The target is a bacterial DUF4160 domain-containing protein, and the binder is a 118-residue nanobody (VHH), numbered sequentially along its chain.

Target: MPRISMFFGIVVYMYYDDHKPPHFHASYEGLEAMFDFEGNLIKGFMLIRAQKLIKEWCSLHKKELKENWESARESKPLNWVEPLR

Starting design: EVQLQESGGGLVQAGGSLRLSCAASGSTSSIKNTGWYRQAPGKQREVVAVILDNGRTDYVDSVKGRFTISRDNAKNTVYLQMNSLKPEDTAVYYCNVHLRRPGLVNEWGKGTLVTVSS

Predicted structure:
């Protein structure tokens, strides 16, 4: 389960063998949720501050998220994505 | 299995109030956390308010002081009291429950429309 970013206590990771549609996982304060690349919560639960930060981060890094998703489908190494500052 | 029914939406003048209800049926003891989300036309869905298993609540900044989320466990219903409504609160409001099950399991309501006229 490779981590692809970390910021403000949020850990972002992406699975190699995950089902469509494209998504990533995030954890924060013991909570876990799945998000699309627009930063919308799909499943799970997440505190509002973390949802806001994730959405902001996605707006900056959608291309890198799409590239990591494609790399995961091809079993290639995933790239670290610049954390939200 | 959990089924959700939202109600309480409608047309209201700016400055008015509405109370939304999210009534749950089925395996309601499996409900852990509940949230209200909204989606305005042409916009992404956004979280509005949440209530956790332990009763902790939280709100997006734009509604703090105007909206209150609450829960009546005896009726398996979560409420969103919306006061001092503004035209920018116009949206379809959805409830979402996060269930006590392995994995990430949620149920979404079908939504209730809130229209705030100026």
């Amino acid at each position: 389960m490779p981590r692809i970013s970390m910021f403000f206590g949020i850990v972002v990771y992406m699975y190699y063998d995950d089902h469509k549609p494209p998504h990533f996982h995030a954890s924060y304060e013991g909570l876990e949720a799945m998000f699309d690349f627009e930063g919308n919560l799909i499943k799970g639960f997440m505190l509002i501050r973390a949802q806001k930060l994730i959405k902001e981060w996605c707006s900056l890094h959608k291309k890198e998220l799409k590239e990591n998703w494609e790399s995961a489908r091809e079993s290639k190494p995933l790239n670290w994505v610049e954390p939200l500052r | 299995e959990v089924q959700l029914q939202e109600s309480g939406g409608g047309l209201v003048q700016a400055g008015g109030s509405l109370r939304l209800s999210c009534a749950a049926s089925g395996s309601t003891s499996s409900i852990k956390n509940t949230g209200w989300y909204r989606q305005a036309p042409g916009k992404q869905r956004e979280v509005v308010a949440v209530i956790l298993d332990n009763g902790r609540t939280d709100y997006v900044d734009s509604v703090k002081g105007r909206f209150t989320i609450s829960r009546d466990n005896a009726k398996n219903t979560v409420y969103l009291q919306m006061n001092s409504l503004k035209p920018e609160d116009t949206a379809v409001y959805y409830c979402n429950v996060h269930l006590r099950r392995p994995g990430l399991v949620n149920e979404w309501g079908k939504g209730t429309l809130v229209t705030v006229s100026s």

The structures and binding effects described here are model predictions, and experiments might show otherwise.

The nanobody sits across the target's Lys43 to Phe45 loop and the helix that follows. From CDR3, Leu104 lies against target Glu32, Ala33, Met34, Lys43 and Gly44, while Asn106 hydrogen bonds to the Gly44 backbone. Binder Asn33, Val50, Leu52 and His98 surround target Phe45, and binder Val47, Val50 and Asp58 meet target Ile48. Framework residues Tyr37, Gln44 and Arg45 add hydrogen bonds. Each variant is compared with its parent, the best design up to that point.

## Variant 1: position 104

The change is Leu104 to Tyr, replacing the CDR3 side chain that spans the target's Glu32 to Met34 strand and Lys43 to Gly44 loop. In silico, the variant underperforms the parent by a wide margin. Tyr104 hydrogen bonds to target Glu32 but leaves Ala33. Other polar contacts form, while binder Tyr37 and Arg45 lose hydrogen bonds to target Gln51 and Lys55. The larger ring may shift how the nanobody sits.

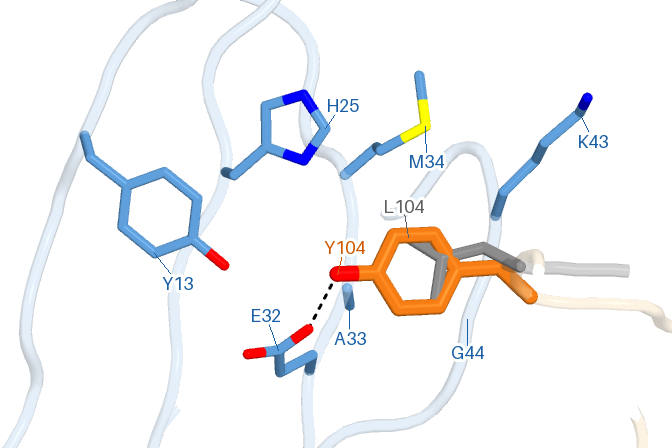
Leu104 to Tyr near target Glu32, Met34 and Lys43, with the old side chain gray, the new one orange and target residues blue. In every panel, a dashed line is a polar contact in that particular model; some don't hold up in repeat predictions, and the text doesn't count them.

## Variant 2: position 58

Asp58, which rests on target Ile48 from CDR2, becomes Phe. The variant underperforms badly in silico and has no reliable binding pose. A hydrophobic ring might seem a natural partner for isoleucine, but there may be too little room for it.

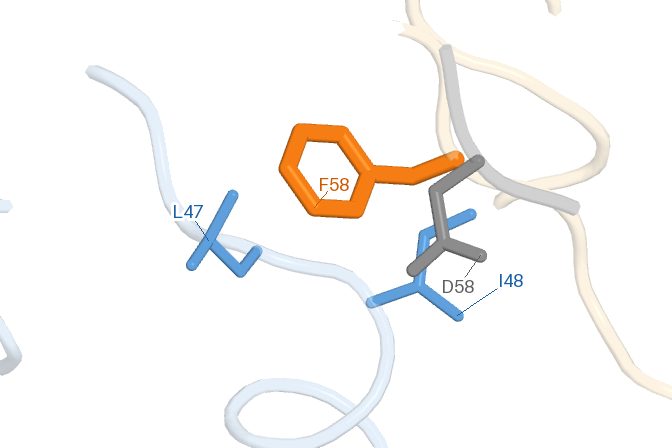
Asp58 to Phe, overlaid on the parent's pose, with target Leu47 and Ile48.

## Variant 3: position 33

In CDR1, Asn33 lies against target Phe45, and the change is Asn33 to Trp. The result falls far below the parent in silico, and the complex cannot be placed with confidence. The indole may crowd the binder residues already gathered around Phe45.

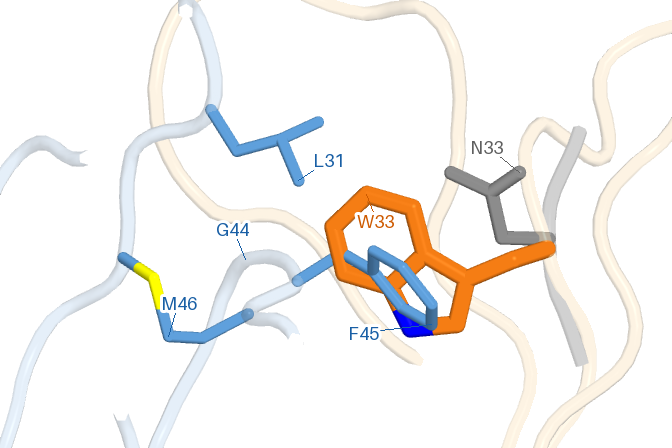
Asn33 to Trp, superimposed on the parent's pose, with target Leu31 and Phe45.

## Variant 4: positions 53 and 105

This variant combines Asp53 to Asn in CDR2 with Val105 to Asp in CDR3. Neither old residue touches the target consistently. The pair underperforms in silico. The new residues also lack steady contacts, so the interface offers no explanation.

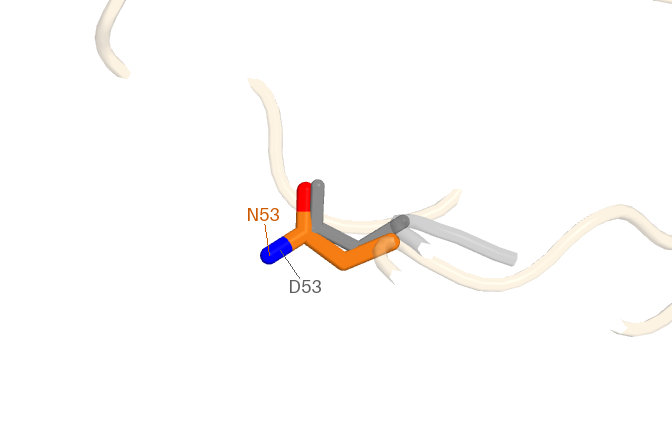
Asp53 to Asn, with no target residue near enough to draw.

## Variant 5: position 104

Leu104 to Gly removes the side chain lying across target Glu32 to Met34, Lys43 and Gly44. The parent outperforms this variant in silico. Gly104 forms a backbone-to-backbone hydrogen bond with target Gly44, which apparently cannot replace the lost nonpolar packing.

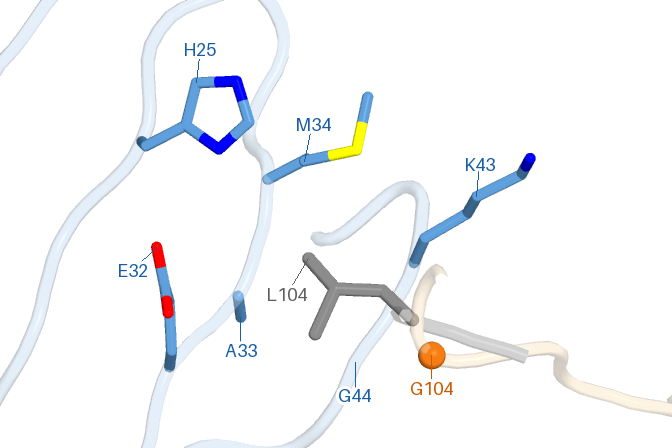
Leu104 to Gly beside target Glu32, Ala33, Met34, Lys43 and Gly44.

## Variant 6: position 50

Val50 in CDR2 contacts target Phe45 and Ile48, and the change is Val50 to Ile. The variant outperforms the parent in silico. Ile50 keeps those partners and also reaches target Leu47, so its extra carbon probably fills spare room against this hydrophobic stretch. This design becomes the parent.

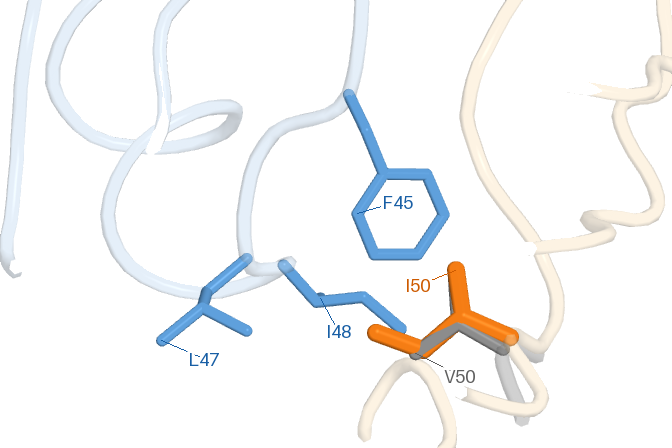
Val50 to Ile with target Phe45, Leu47 and Ile48.

## Variant 7: positions 50 and 96

Ile50 to Glu comes with Asn96 to Asp in CDR3. Ile50 sits against target Phe45, Leu47 and Ile48, while Asn96 only grazes target Gly44. Together the changes outperform the parent in silico, and both are carried forward.

Glu50 leaves Phe45 but stays against Leu47 and Ile48, and it hydrogen bonds to the Ile48 backbone. Asp96 has no consistent contact. Binder Asp61 gains a salt bridge to target Lys52, Leu52 reaches target Leu47, and His98 reaches target Leu31, while some framework hydrogen bonds disappear. Glutamate may suit this spot because its methylenes can pack while its carboxylate accepts a backbone NH near the start of the helix. Neither change is tested alone, so the credit belongs to the pair.

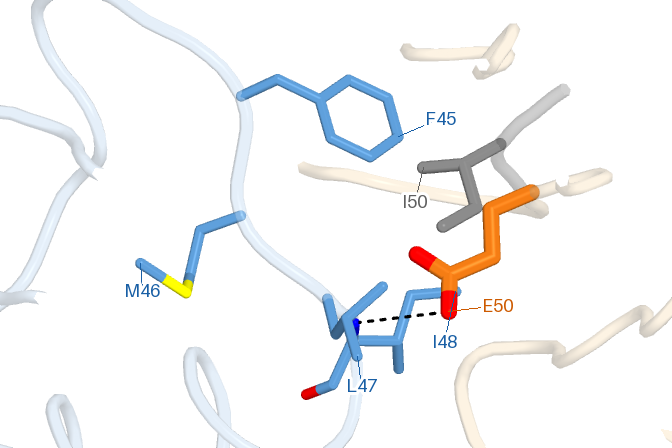
Ile50 to Glu with target Phe45, Leu47 and Ile48.

## Variant 8: positions 33 and 104

Asn33 to Glu alters a contact with target Phe45, and Leu104 to Asp alters the packing around target Met34. In silico the variant underperforms severely, with no dependable pose. Both changes put charge against partly nonpolar surface, and Asp104 could also be repelled by target Glu32. Either might be responsible.

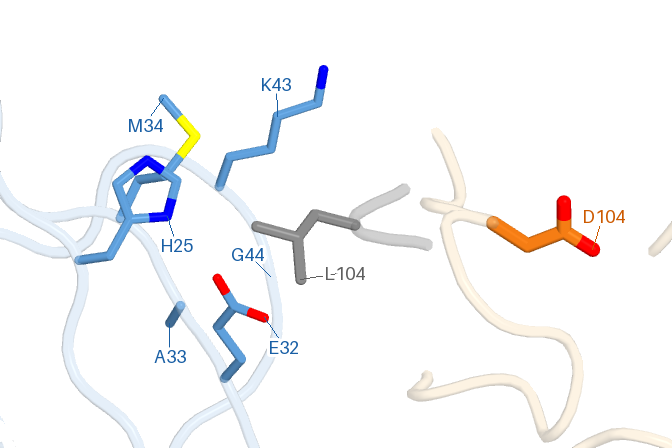
Leu104 to Asp, laid over the parent's pose, with target Glu32, Met34 and Lys43.

## Variant 9: positions 50 and 98

The changes are Glu50 to Val and His98 to Phe. Glu50 holds the target's Ile48 backbone, and His98 in CDR3 touches target Leu31 and Phe45. The parent outperforms this variant by far in silico, and no trustworthy pose emerges. Valine cannot make the hydrogen bond, but the starting design has a pose with Val50, so Phe98 or the combination with Asp96 may be involved.

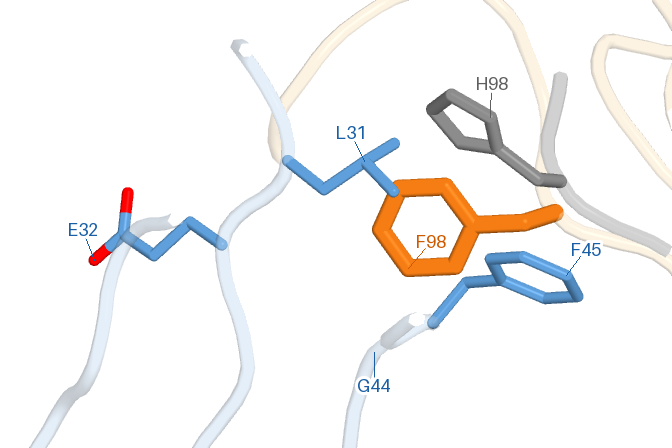
His98 to Phe, overlaid on the parent's pose, with target Leu31 and Phe45.

## Variant 10: position 35

Gly35 of CDR1, which just brushes target Phe45, changes to Val. This underperforms heavily in silico and leaves the pose uncertain. The absence of a side chain may be what gives Phe45 room.

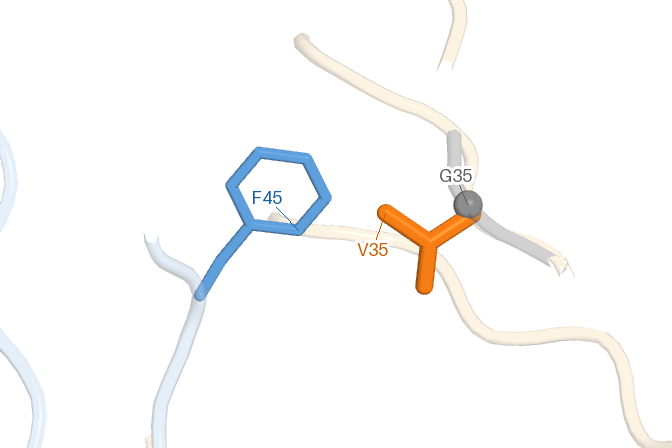
Gly35 to Val, placed in the parent's pose, with target Phe45.

## Variant 11: position 106

Asn106 to Ser shortens the residue that leans on target Lys43 and hydrogen bonds to the Gly44 backbone. The variant underperforms in silico. Ser106 keeps those interactions, while binder Leu104 loses target Ala33 and Leu52 regains target Phe45. CDR3 may sit a little differently, though the contacts give no clear cause.

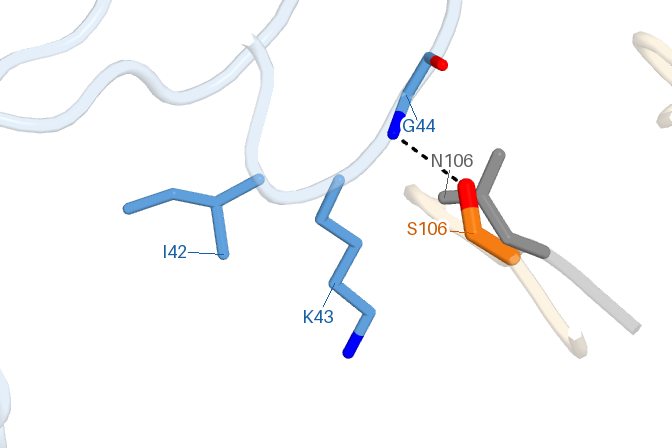
Asn106 to Ser with target Ile42, Lys43 and Gly44.

## Variant 12: positions 33 and 58

Asn33 to Leu and Asp58 to Leu replace polar residues touching target Phe45 and Ile48, respectively. The outcome in silico is far below the parent, without a credible pose. Matching nonpolar target residues with leucine is evidently not enough, although the effects of the changes cannot be separated.

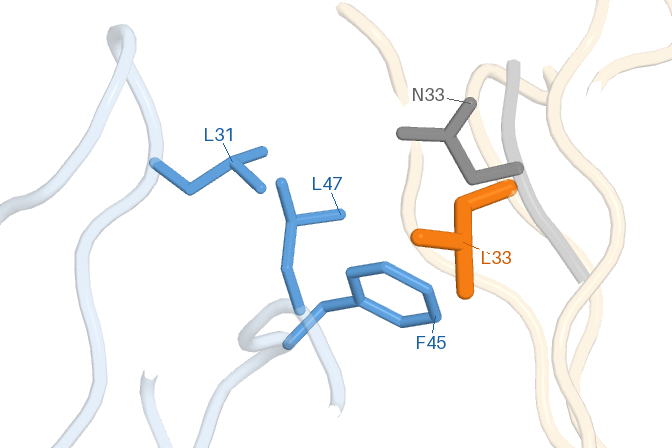
Asn33 to Leu, superimposed on the parent's pose, with target Leu31, Phe45 and Leu47.

## Variant 13: positions 35 and 104

Gly35 to Leu, at the edge of target Phe45, accompanies Leu104 to Arg, over the target's Glu32 to Met34 strand. The variant greatly underperforms in silico and finds no convincing pose. Leu35 may crowd Phe45, and Arg104 may fit poorly despite the nearby acidic Glu32. Both positions also fare poorly when changed alone.

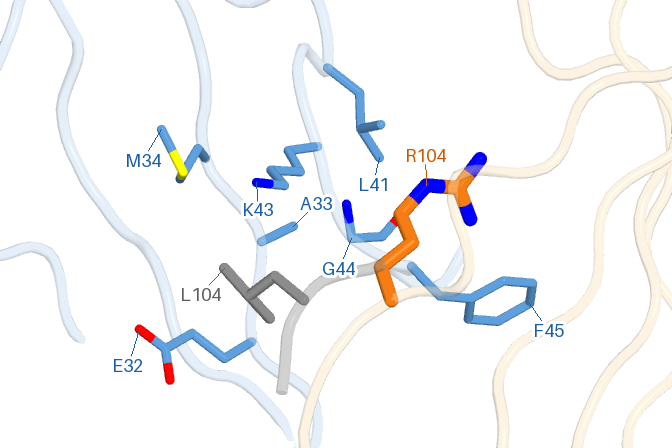
Leu104 to Arg, laid over the parent's pose, with target Glu32, Met34 and Lys43.

## Variant 14: positions 33 and 59

Here Asn33 to Leu is paired with Tyr59 to Phe in CDR2. Asn33 contacts target Phe45, and Tyr59 skims target Ile48. In silico, the parent outperforms the pair. Leu33 only grazes target Leu31, Phe45 and Leu47, and Phe59 remains marginal. Binder Lys32 and Gln44 gain hydrogen bonds, but Leu104 loses target Ala33. A pose survives with Leu33 here, suggesting that Leu58 contributes to its loss in variant 12.

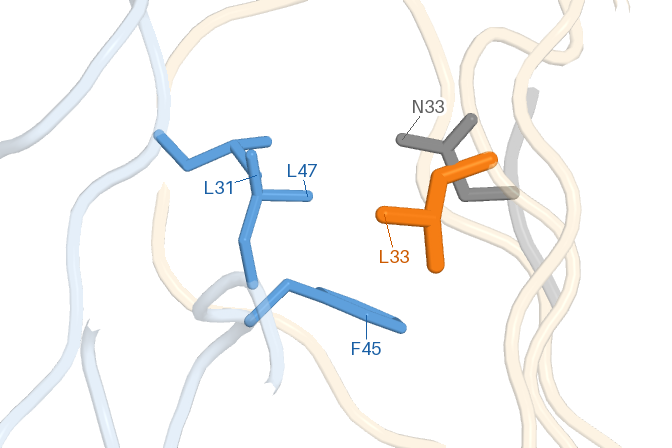
Asn33 to Leu with target Leu31, Phe45 and Leu47.

## Variant 15: position 33

Asn33 to His sets a polar ring where the amide meets target Phe45. It underperforms in silico. His33 contacts Phe45 and also target Leu31, but binder Leu104 loses target Gly44. The added bulk may disturb the fit of CDR3.

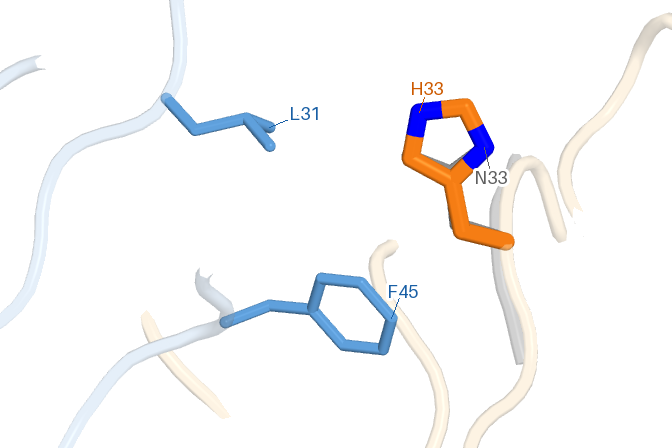
Asn33 to His with target Leu31 and Phe45.

## Variant 16: position 106

Asn106, the contact with target Lys43 and the Gly44 backbone, becomes Tyr. The variant underperforms the parent in silico. Tyr106 makes no steady contact, and binder Leu104 loses target Glu32 and Ala33, although Tyr37 recovers its hydrogen bond to target Gln51. The ring is probably too large to take over the amide's role.

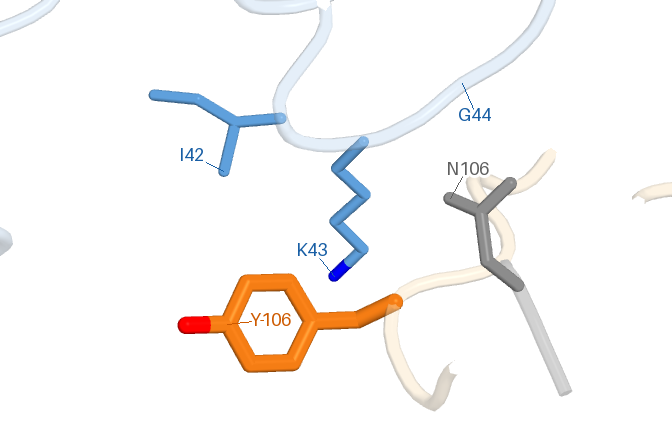
Asn106 to Tyr with target Ile42, Lys43 and Gly44.

## Variant 17: position 33

Asn33 to Val places a small, branched side chain at the contact with target Phe45. In silico it underperforms by a large margin. Val33 still touches Phe45, and binder Arg56 gains a salt bridge to target Glu29, so the contacts do not explain the drop. Size alone cannot account for the preference here; asparagine's shape and polarity may both matter.

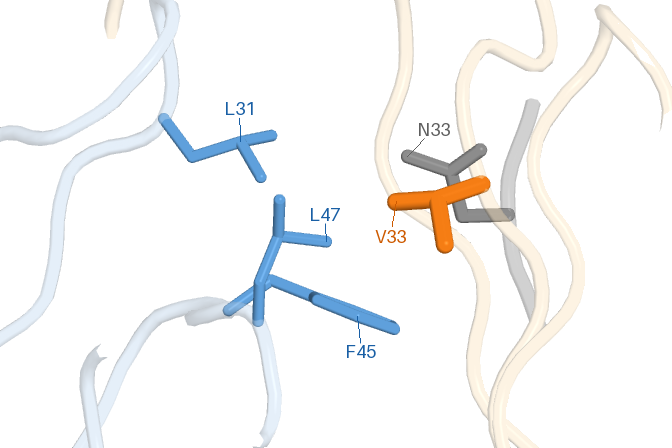
Asn33 to Val with target Leu31, Phe45 and Leu47.

## Variant 18: positions 98 and 106

His98 to Val and Asn106 to Gln both alter CDR3. His98 touches target Leu31 and Phe45, while Asn106 engages Lys43 and Gly44. The parent outperforms this variant by a long way in silico. Val98 trades Leu31 for Gly44, and Gln106 keeps the backbone hydrogen bond but leaves Lys43. Binder Glu50 and Leu52 now touch Phe45. The interface may have shifted unfavorably, but neither change can be singled out.

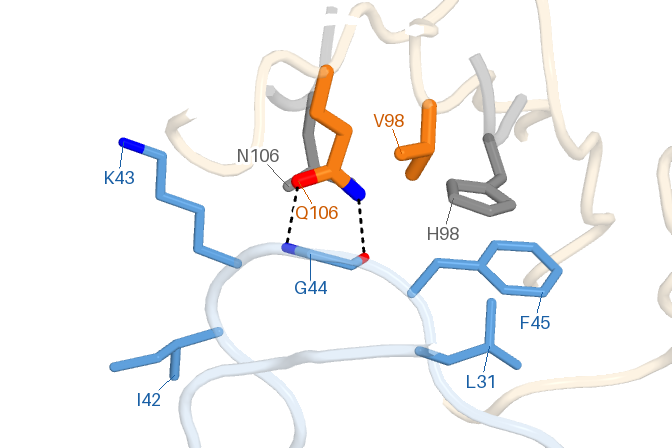
His98 to Val and Asn106 to Gln with target Leu31, Lys43, Gly44 and Phe45.

## The resulting design

The best design is variant 7, which differs from the start by Val50 to Glu and Asn96 to Asp. It far outperforms the start in silico, and its interface is predicted with confidence.

Final design: EVQLQESGGGLVQAGGSLRLSCAASGSTSSIKNTGWYRQAPGKQREVVAEILDNGRTDYVDSVKGRFTISRDNAKNTVYLQMNSLKPEDTAVYYCDVHLRRPGLVNEWGKGTLVTVSS

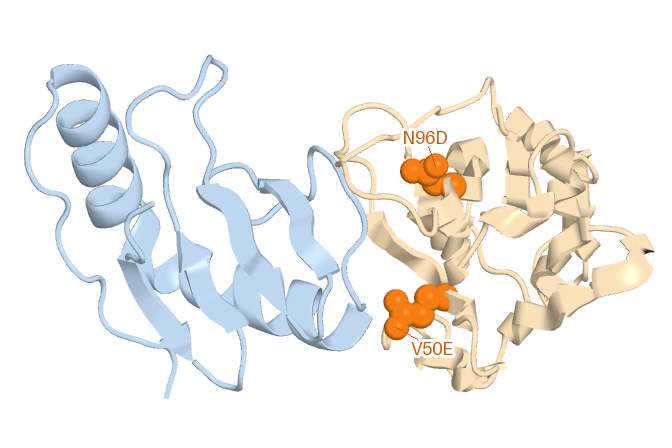
The final complex, with the target pale blue, the binder pale orange and the side chains that differ from the start as orange spheres.

## What the target wants

The predictions favor a close fit along the target's Lys43 to Ile48 stretch and the neighboring strand. On the CDR3 side, they favor a medium aliphatic residue, Leu104, across target Glu32 to Met34, and a compact amide, Asn106, bonded to the Gly44 backbone. Around target Phe45, they favor binder Asn33 and the room left by Gly35. His98 is worth keeping, though it is only replaced alongside other changes.

At binder position 50, the predictions favor a side chain that reaches target Leu47. Ile improves on Val, and Glu, paired with Asp96, does better still while bonding to the Ile48 backbone. Binder Val47, Leu52 and Asp58 complete the packing on target Leu47 and Ile48, and Asp61 pairs with target Lys52.

The predictions argue against side chains at binder position 35, aromatic rings at 33, 58, 104 and 106, and trimming 104 or 106. Charge at 104 also looks risky, though it appears only in combined changes. An extra hydrogen bond or salt bridge is no guarantee of better predicted binding, since several underperforming variants gain one.